Lessons from Mutating an Antibody Fv Against a TusA Family Protein

The target was a TusA family sulfurtransferase from Thermoproteota. Its site comprised a short strand, the following loop and one face of a helix.

Target sequence: MSSDRYSPKVKLDVRGYVCPYPVLMTIKALEGLKPGEVLEVIFDNPPTCENLPPAVKREGHEVISLEDIEPGVWKAMVRKRRL

Starting Fv: VH: QVQLVQSGAEVKKPGSSVKVSCKASGGTFSKYAVGWVRQAPGQGLEWVGSVLPFIDMANYARKFQGRVTITADKSSNIAYMELTSLRFEDTAVYYCARGDRPIGSYIGARDLFGMEVWGQGTTVTVSS VL: QSALTQPPSASGSPGQSVTISCTGTYNDVGRYGYVSWYQQHAGKVPKLMIFEDSKRPSGVPDRFSGSKSGNTASLTVSGLQAEDEADYYCSSLIRGTMILVFGGGTKLTVL

Here is the predicted structure of the unmutated complex.
Amino acid sequence: MSSDRYSPKVKLDVRGYVCPYPVLMTIKALEGLKPGEVLEVIFDNPPTCENLPPAVKREGHEVISLEDIEPGVWKAMVRKRRL
Amino acid sequence: QVQLVQSGAEVKKPGSSVKVSCKASGGTFSKYAVGWVRQAPGQGLEWVGSVLPFIDMANYARKFQGRVTITADKSSNIAYMELTSLRFEDTAVYYCARGDRPIGSYIGARDLFGMEVWGQGTTVTVSS
Amino acid sequence: QSALTQPPSASGSPGQSVTISCTGTYNDVGRYGYVSWYQQHAGKVPKLMIFEDSKRPSGVPDRFSGSKSGNTASLTVSGLQAEDEADYYCSSLIRGTMILVFGGGTKLTVL
Repeated sequence: MSSDRYSPKVKLDVRGYVCPYPVLMTIKALEGLKPGEVLEVIFDNPPTCENLPPAVKREGHEVISLEDIEPGVWKAMVRKRRL
Repeated sequence: QVQLVQSGAEVKKPGSSVKVSCKASGGTFSKYAVGWVRQAPGQGLEWVGSVLPFIDMANYARKFQGRVTITADKSSNIAYMELTSLRFEDTAVYYCARGDRPIGSYIGARDLFGMEVWGQGTTVTVSS
Repeated sequence: QSALTQPPSASGSPGQSVTISCTGTYNDVGRYGYVSWYQQHAGKVPKLMIFEDSKRPSGVPDRFSGSKSGNTASLTVSGLQAEDEADYYCSSLIRGTMILVFGGGTKLTVL
């Protein structure tokens, strides 16, 4: 909490969705961002913890962080690829 | 405020197709689910299908699979529902609907939980 | 066939409370459903009264309340008024899908 230095341009809440939707929605939201902008993603689907980072990286984006924020709820911070 | 304005009433013969349009004014479809719901005379509400324009995905009720196509044109801010191989029992009022929660910095699943904004309805009559 | 069961009718006198039930399964109301309620007066478009089981949209009076216990969602209308006479539909968005289901509807009569 106290060391969060990233200000997301867009916040995406995909709680309630299960695979493949959280990953699909994340990738689509990143398409609308400018290089270097940050997306915050909130989800409650446990398999997305394992599926989201590889999918995001495969598109060339950076996973800044992936953290529990409540029991069963996670927050990913993703930076849109610069090139 | 966003308003949904639907195309006018249609009279169609069995076996033909109908395409109903739904235009958002004062708002957009691009970050929202758009649902289509019908109501036959004297009957209840029945979900036909929905589209999520931001991921280009649509889902349909099983009974309409193969006969319905739901799309959204992001550039014109119009959603469409096309129903083919029309039958007498397809006679109904067809509604489009969308959530109306703030567009702010969130795009999320909770936009699908309630359809706050409804079009005026389009009466489709299938008659010989 | 409707996946959600509502009583076909309900009634109450002015000033009383009426509860309309909406019964489904663990998968469509219980764990995986997000329930909404719609009011429809004769000849009018549906109006969202409750979403996410118990939340009210702006402009819906707090005498309309929603709740969910197990596989049954409930709409309670307190302080019943003549204008509450309408058809009421529950719906559920099945979590993890884009699948929406409606109940068969309940005609509420104000005596």

All structures and binding outcomes here came from a prediction model, and none was measured. The prefixes H: and L: mark the binder's heavy and light chains, each numbered sequentially; unprefixed residues belong to the target.

In the starting design, the first lead, CDR-H3 made backbone hydrogen bonds with the strand at K11 and D13. In CDR-H2, H:I55 lay against helix residues M25 and K28, while H:M57 shared Y21 with L:M98 of CDR-L3.

The first mutant was H:G108->I, at a CDR-H3 glycine that grazed D13. Computed binding went up, and this became the current lead. The isoleucine also only grazed D13, but H:F54 now reached V10, and H:M57 reached L24 and M25. A branched residue may have stiffened the loop and settled the whole interface.

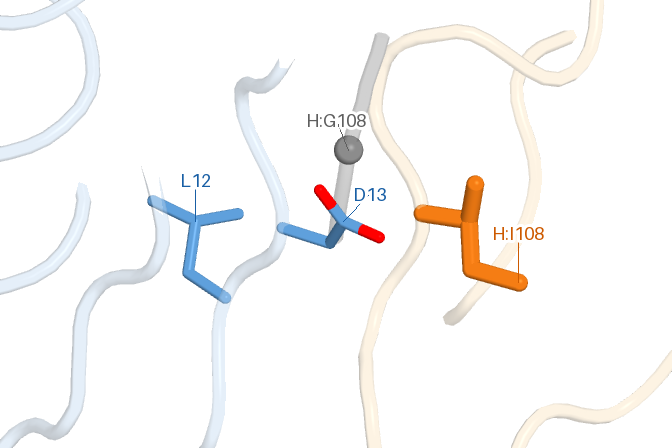
H:G108->I beside L12 and D13, with the old side chain gray, the new one orange and target residues blue. Here and below, any dashes link polar atoms that lie close in one sampled model; the text counts only contacts that most of the models share.

In H:F113->M/L:L93->M/L:G96->Y, the original phenylalanine brushed R15, the leucine rested on Y17, and the glycine lay lightly against V18 and Y21. Computed binding went down. The tyrosine met G16 and V18, but neither methionine held a steady contact. Losing leucine's hold on Y17 may have mattered, though the replacements were not tested separately.

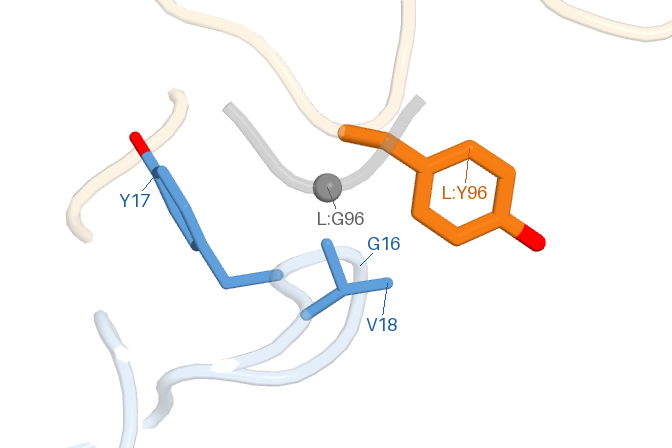
L:G96->Y near G16, Y17 and V18.

H:F54->W enlarged the CDR-H2 ring that sat on V10. Computed binding fell. The tryptophan lay against L12 instead, and H:M57 lost M25 and K28, suggesting that the extra bulk displaced the loop.

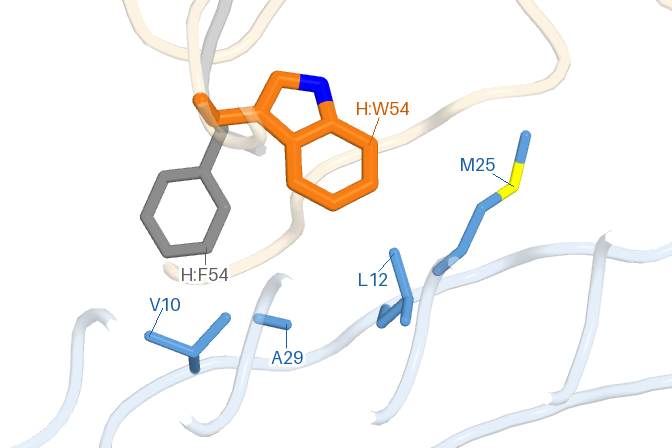
H:F54->W among V10, L12, M25 and A29.

Next came H:S105->A/H:Y106->I/H:I108->V. The serine skimmed K11 and the isoleucine D13, while the tyrosine covered K11, L12, D13, E40 and I42 and hydrogen-bonded to E40. This mutant lowered computed binding. The alanine and valine made only glancing contacts, and H:I106 kept just K11. Giving up the tyrosine's reach with little in return was a plausible cause.

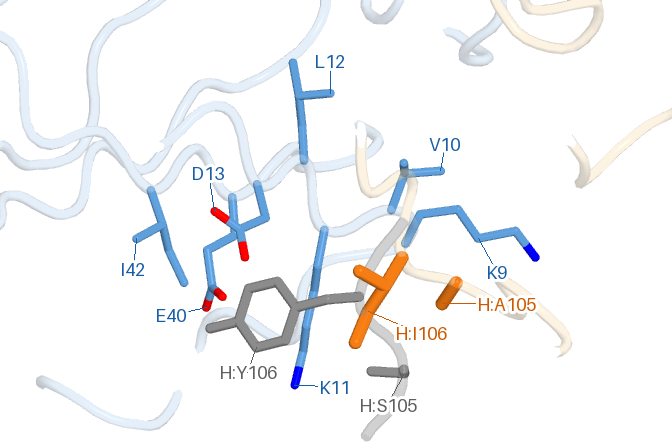
H:Y106->I and H:S105->A with K9 through D13, E40 and I42.

H:Y106->S changed that same broadly packed tyrosine alone. Computed binding went down. The serine scarcely reached K11, and H:M57 left K28. A small polar group apparently could not replace the ring's packing.

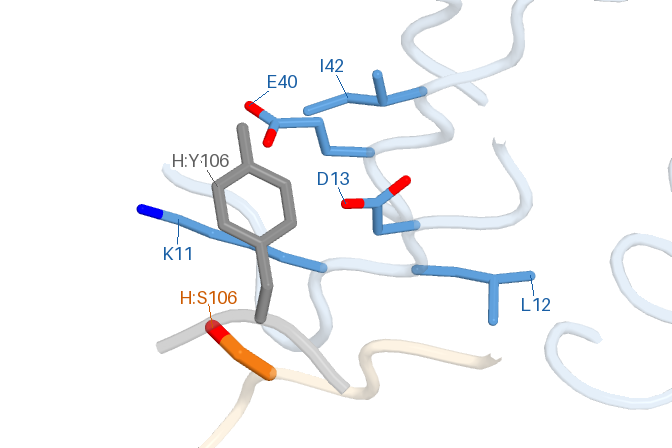
H:Y106->S facing K11, L12, D13, E40 and I42.

H:R110->D/L:L93->Y/L:G96->F altered an arginine that lay against the like-charged R15, the leucine on Y17, and the glycine near V18 and Y21. Computed binding dropped sharply. The model could not place this mutant reliably, so contacts offered no explanation. Whatever the aspartate did to relieve charge repulsion, it did not rescue the combination.

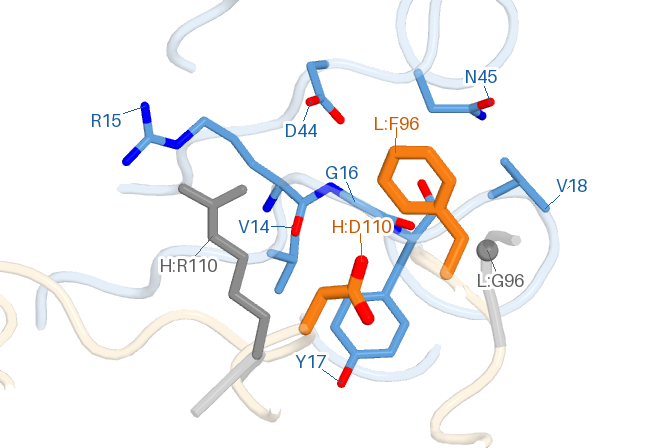
L:G96->F and H:R110->D overlaid on the earlier pose, near V14 through V18, D44 and N45.

H:F54->N put a polar amide in place of the ring on V10. Computed binding declined. The asparagine found no stable partner, H:M57 lost L24, and L:M98 lost Y21. Hydrophobic contact here probably helped hold the binder against the helix.

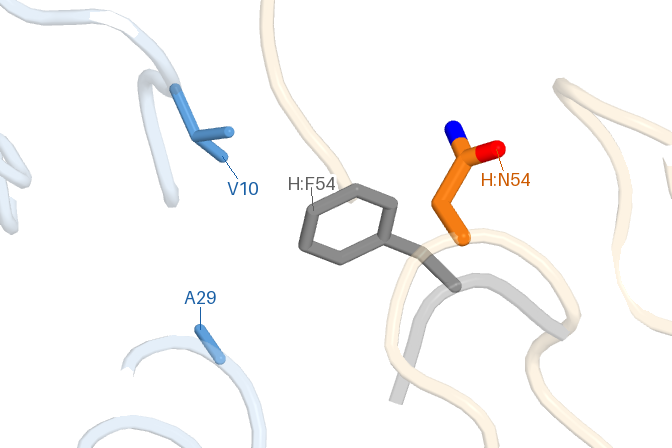
H:F54->N near V10 and A29.

L:G96->M added a flexible side chain where glycine barely met V18 and Y21. Computed binding rose, making this the current lead. The methionine touched those residues just as lightly, but L:R95 settled on G16 and L:T97 gained a hydrogen bond to Y21 involving the backbone. The benefit seemed indirect, perhaps a repositioning of CDR-L3.

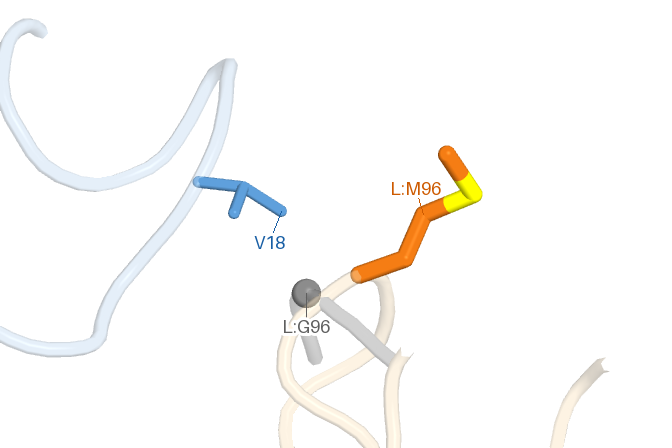
L:G96->M beside V18, with the old binder overlaid on the new pose.

H:Y106->D replaced the tyrosine spanning K11 through D13, E40 and I42 with an acid. Computed binding went down. The aspartate lay against K11 and bonded to it backbone to backbone, but the hydrogen bonds from H:S105 to K11 and L:T97 to Y21 disappeared, as did the contact of L:Y32 with V18. A negative charge near D13 and E40 may also have been unfavorable.

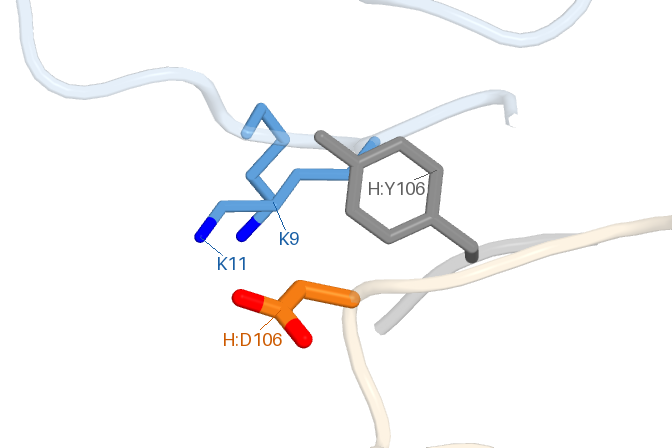
H:Y106->D near K9 and K11, with the old binder overlaid on the new pose.

H:Y106->V/H:A109->M/L:M96->G changed the same tyrosine, an alanine that hydrogen-bonded to D13 and Y17 and touched Y17 and M25, and the methionine grazing V18 and Y21. Computed binding went up greatly, and the mutant became the current lead.

The pose shifted. H:V106 touched only K11, while H:M109 kept the backbone bond to D13 and nestled among V14, Y17, Y21 and M25. The restored L:G96 bonded to the backbone of G16. H:F54 moved from V10 onto M25, K28 and A29, while H:I55 left A29 and H:M57 left M25. Methionine filling a hydrophobic hollow was an attractive explanation, but no mutant isolated it. The tyrosine was evidently dispensable in this combination.

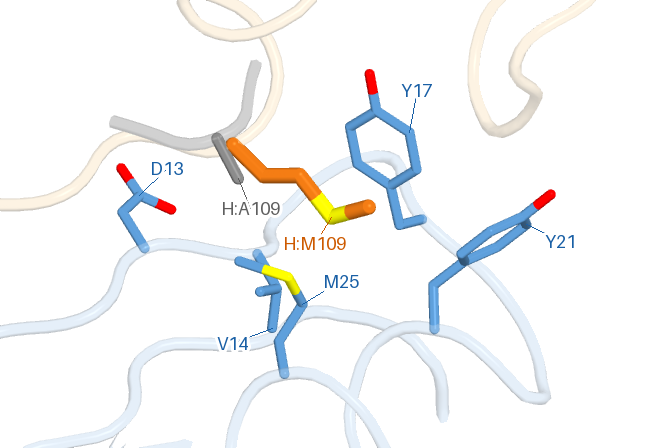
H:A109->M among D13, V14, Y17, Y21 and M25.

In H:L52->V/H:F113->A/L:G96->V, the leucine had grazed M25, the phenylalanine had rested on Y17, and the glycine had bonded to G16. Computed binding fell steeply. Neither shortened heavy-chain residue held a contact, and L:V96 hydrogen-bonded to Y21 instead of G16. H:F54 slid from M25 and K28 back to V10, and H:I55 traded Y21 for A29. Together the replacements seemed to undo the shifted pose.

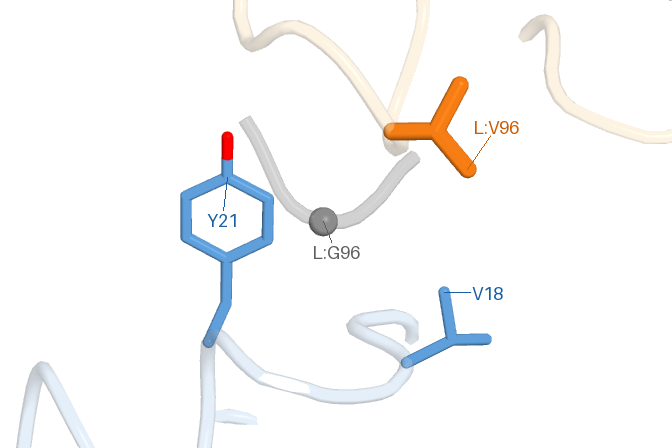
L:G96->V near V18 and Y21, with the old binder overlaid on the new pose.

H:F54->D placed a charge where the ring now covered M25, K28 and A29. Computed binding went far down, and no dependable pose emerged. Despite the nearby lysine, this patch probably needed a nonpolar partner.

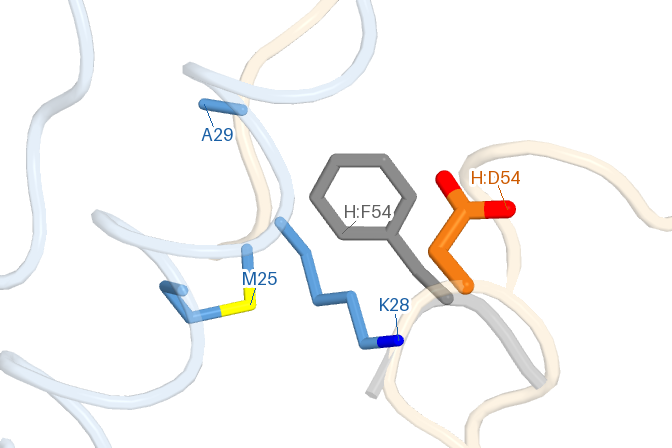
H:F54->D overlaid on the earlier pose, near M25, K28 and A29.

H:R110->L removed an arginine that by now lay against Y17. The result was a large drop in computed binding. Leucine hardly reached Y17. H:F54 lost M25 and K28 as H:M57 took them up, and H:I55 lost Y21. Arginine's length and flat charged tip may have suited the aromatic ring and steadied the pose.

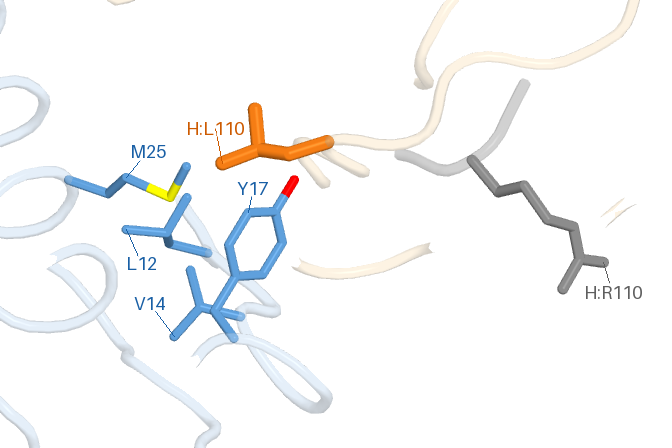
H:R110->L with L12, V14, Y17 and M25, the old binder overlaid on the new pose.

H:R110->E/H:F113->Y/L:G96->V changed both the arginine and the phenylalanine on Y17, along with the glycine bonded to G16. Computed binding sank markedly, and the predicted placement was too uncertain to interpret. Losing the arginine could have contributed, as the leucine mutant suggested.

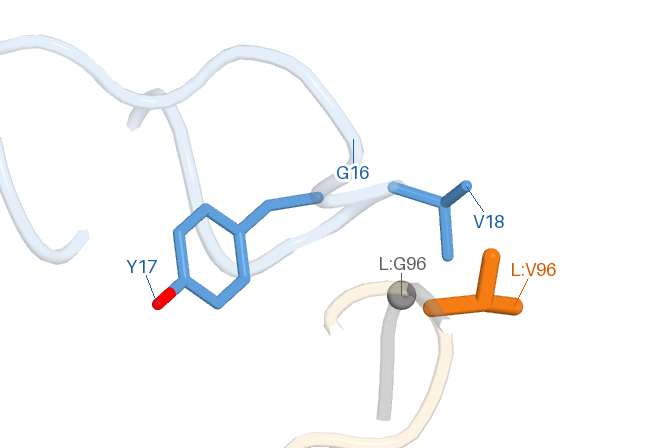
L:G96->V near G16, Y17 and V18.

H:I55->V trimmed one carbon from a side chain lying across Y21, L24, M25 and K28. Computed binding went down heavily. The valine touched only K28 and A29, H:F54 left the helix for L12, and H:M57 picked up M25. Isoleucine's extra reach apparently kept CDR-H2 in register on the helix.

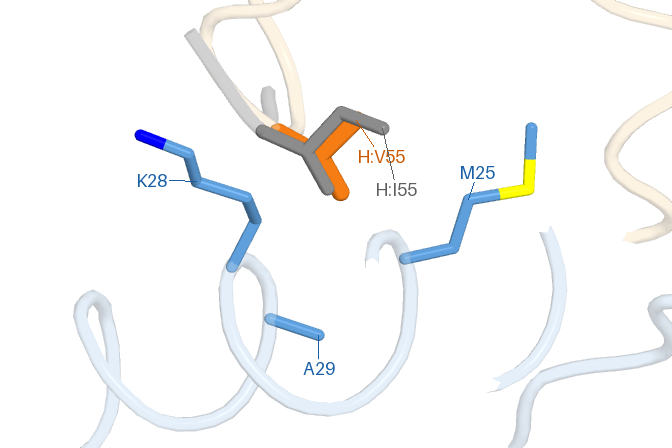
H:I55->V near M25, K28 and A29, with the old binder overlaid on the new pose.

The best design overall was therefore the starting Fv with H:Y106->V/H:G108->I/H:A109->M, its light chain unchanged. Its computed binding was far above the start's, and its interface was modelled with confidence.

Final Fv: VH: QVQLVQSGAEVKKPGSSVKVSCKASGGTFSKYAVGWVRQAPGQGLEWVGSVLPFIDMANYARKFQGRVTITADKSSNIAYMELTSLRFEDTAVYYCARGDRPIGSVIIMRDLFGMEVWGQGTTVTVSS VL: QSALTQPPSASGSPGQSVTISCTGTYNDVGRYGYVSWYQQHAGKVPKLMIFEDSKRPSGVPDRFSGSKSGNTASLTVSGLQAEDEADYYCSSLIRGTMILVFGGGTKLTVL

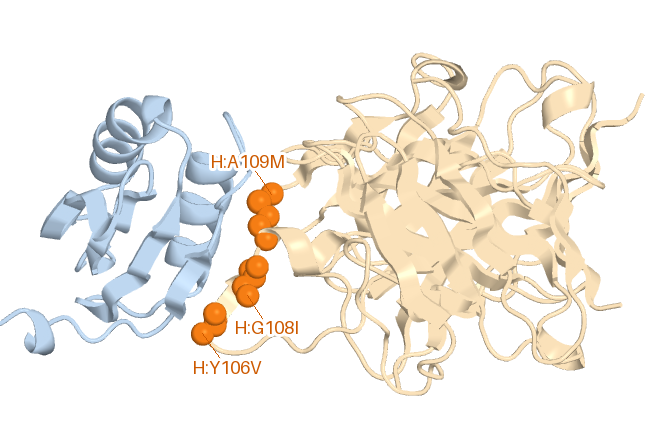
The final complex, with the target pale blue, the binder pale orange and side chains that differ from the start as orange spheres.

On the target's strand, the predictions favored backbone pairing of H:S105, H:I107 and H:M109 with K11 and D13, with H:I107 covering V10 and L12. They favored isoleucine over glycine at H:108 and, in combination, valine at H:106 with a long hydrophobic methionine at H:109 reaching between loop and helix.

The helix was best served by nonpolar side chains of the proper size, H:F54, H:I55, H:M57 and L:M98, with a salt bridge from H:D56 to K28. On the loop, the favored design set H:R110 and H:F113 against Y17 and bonded L:G96 to G16, while L:R95 formed a salt bridge with nearby D44. The predictions argued against polar or oversized residues at H:54, a shorter one at H:55, serine or aspartate at H:106, and giving up the arginine at H:110.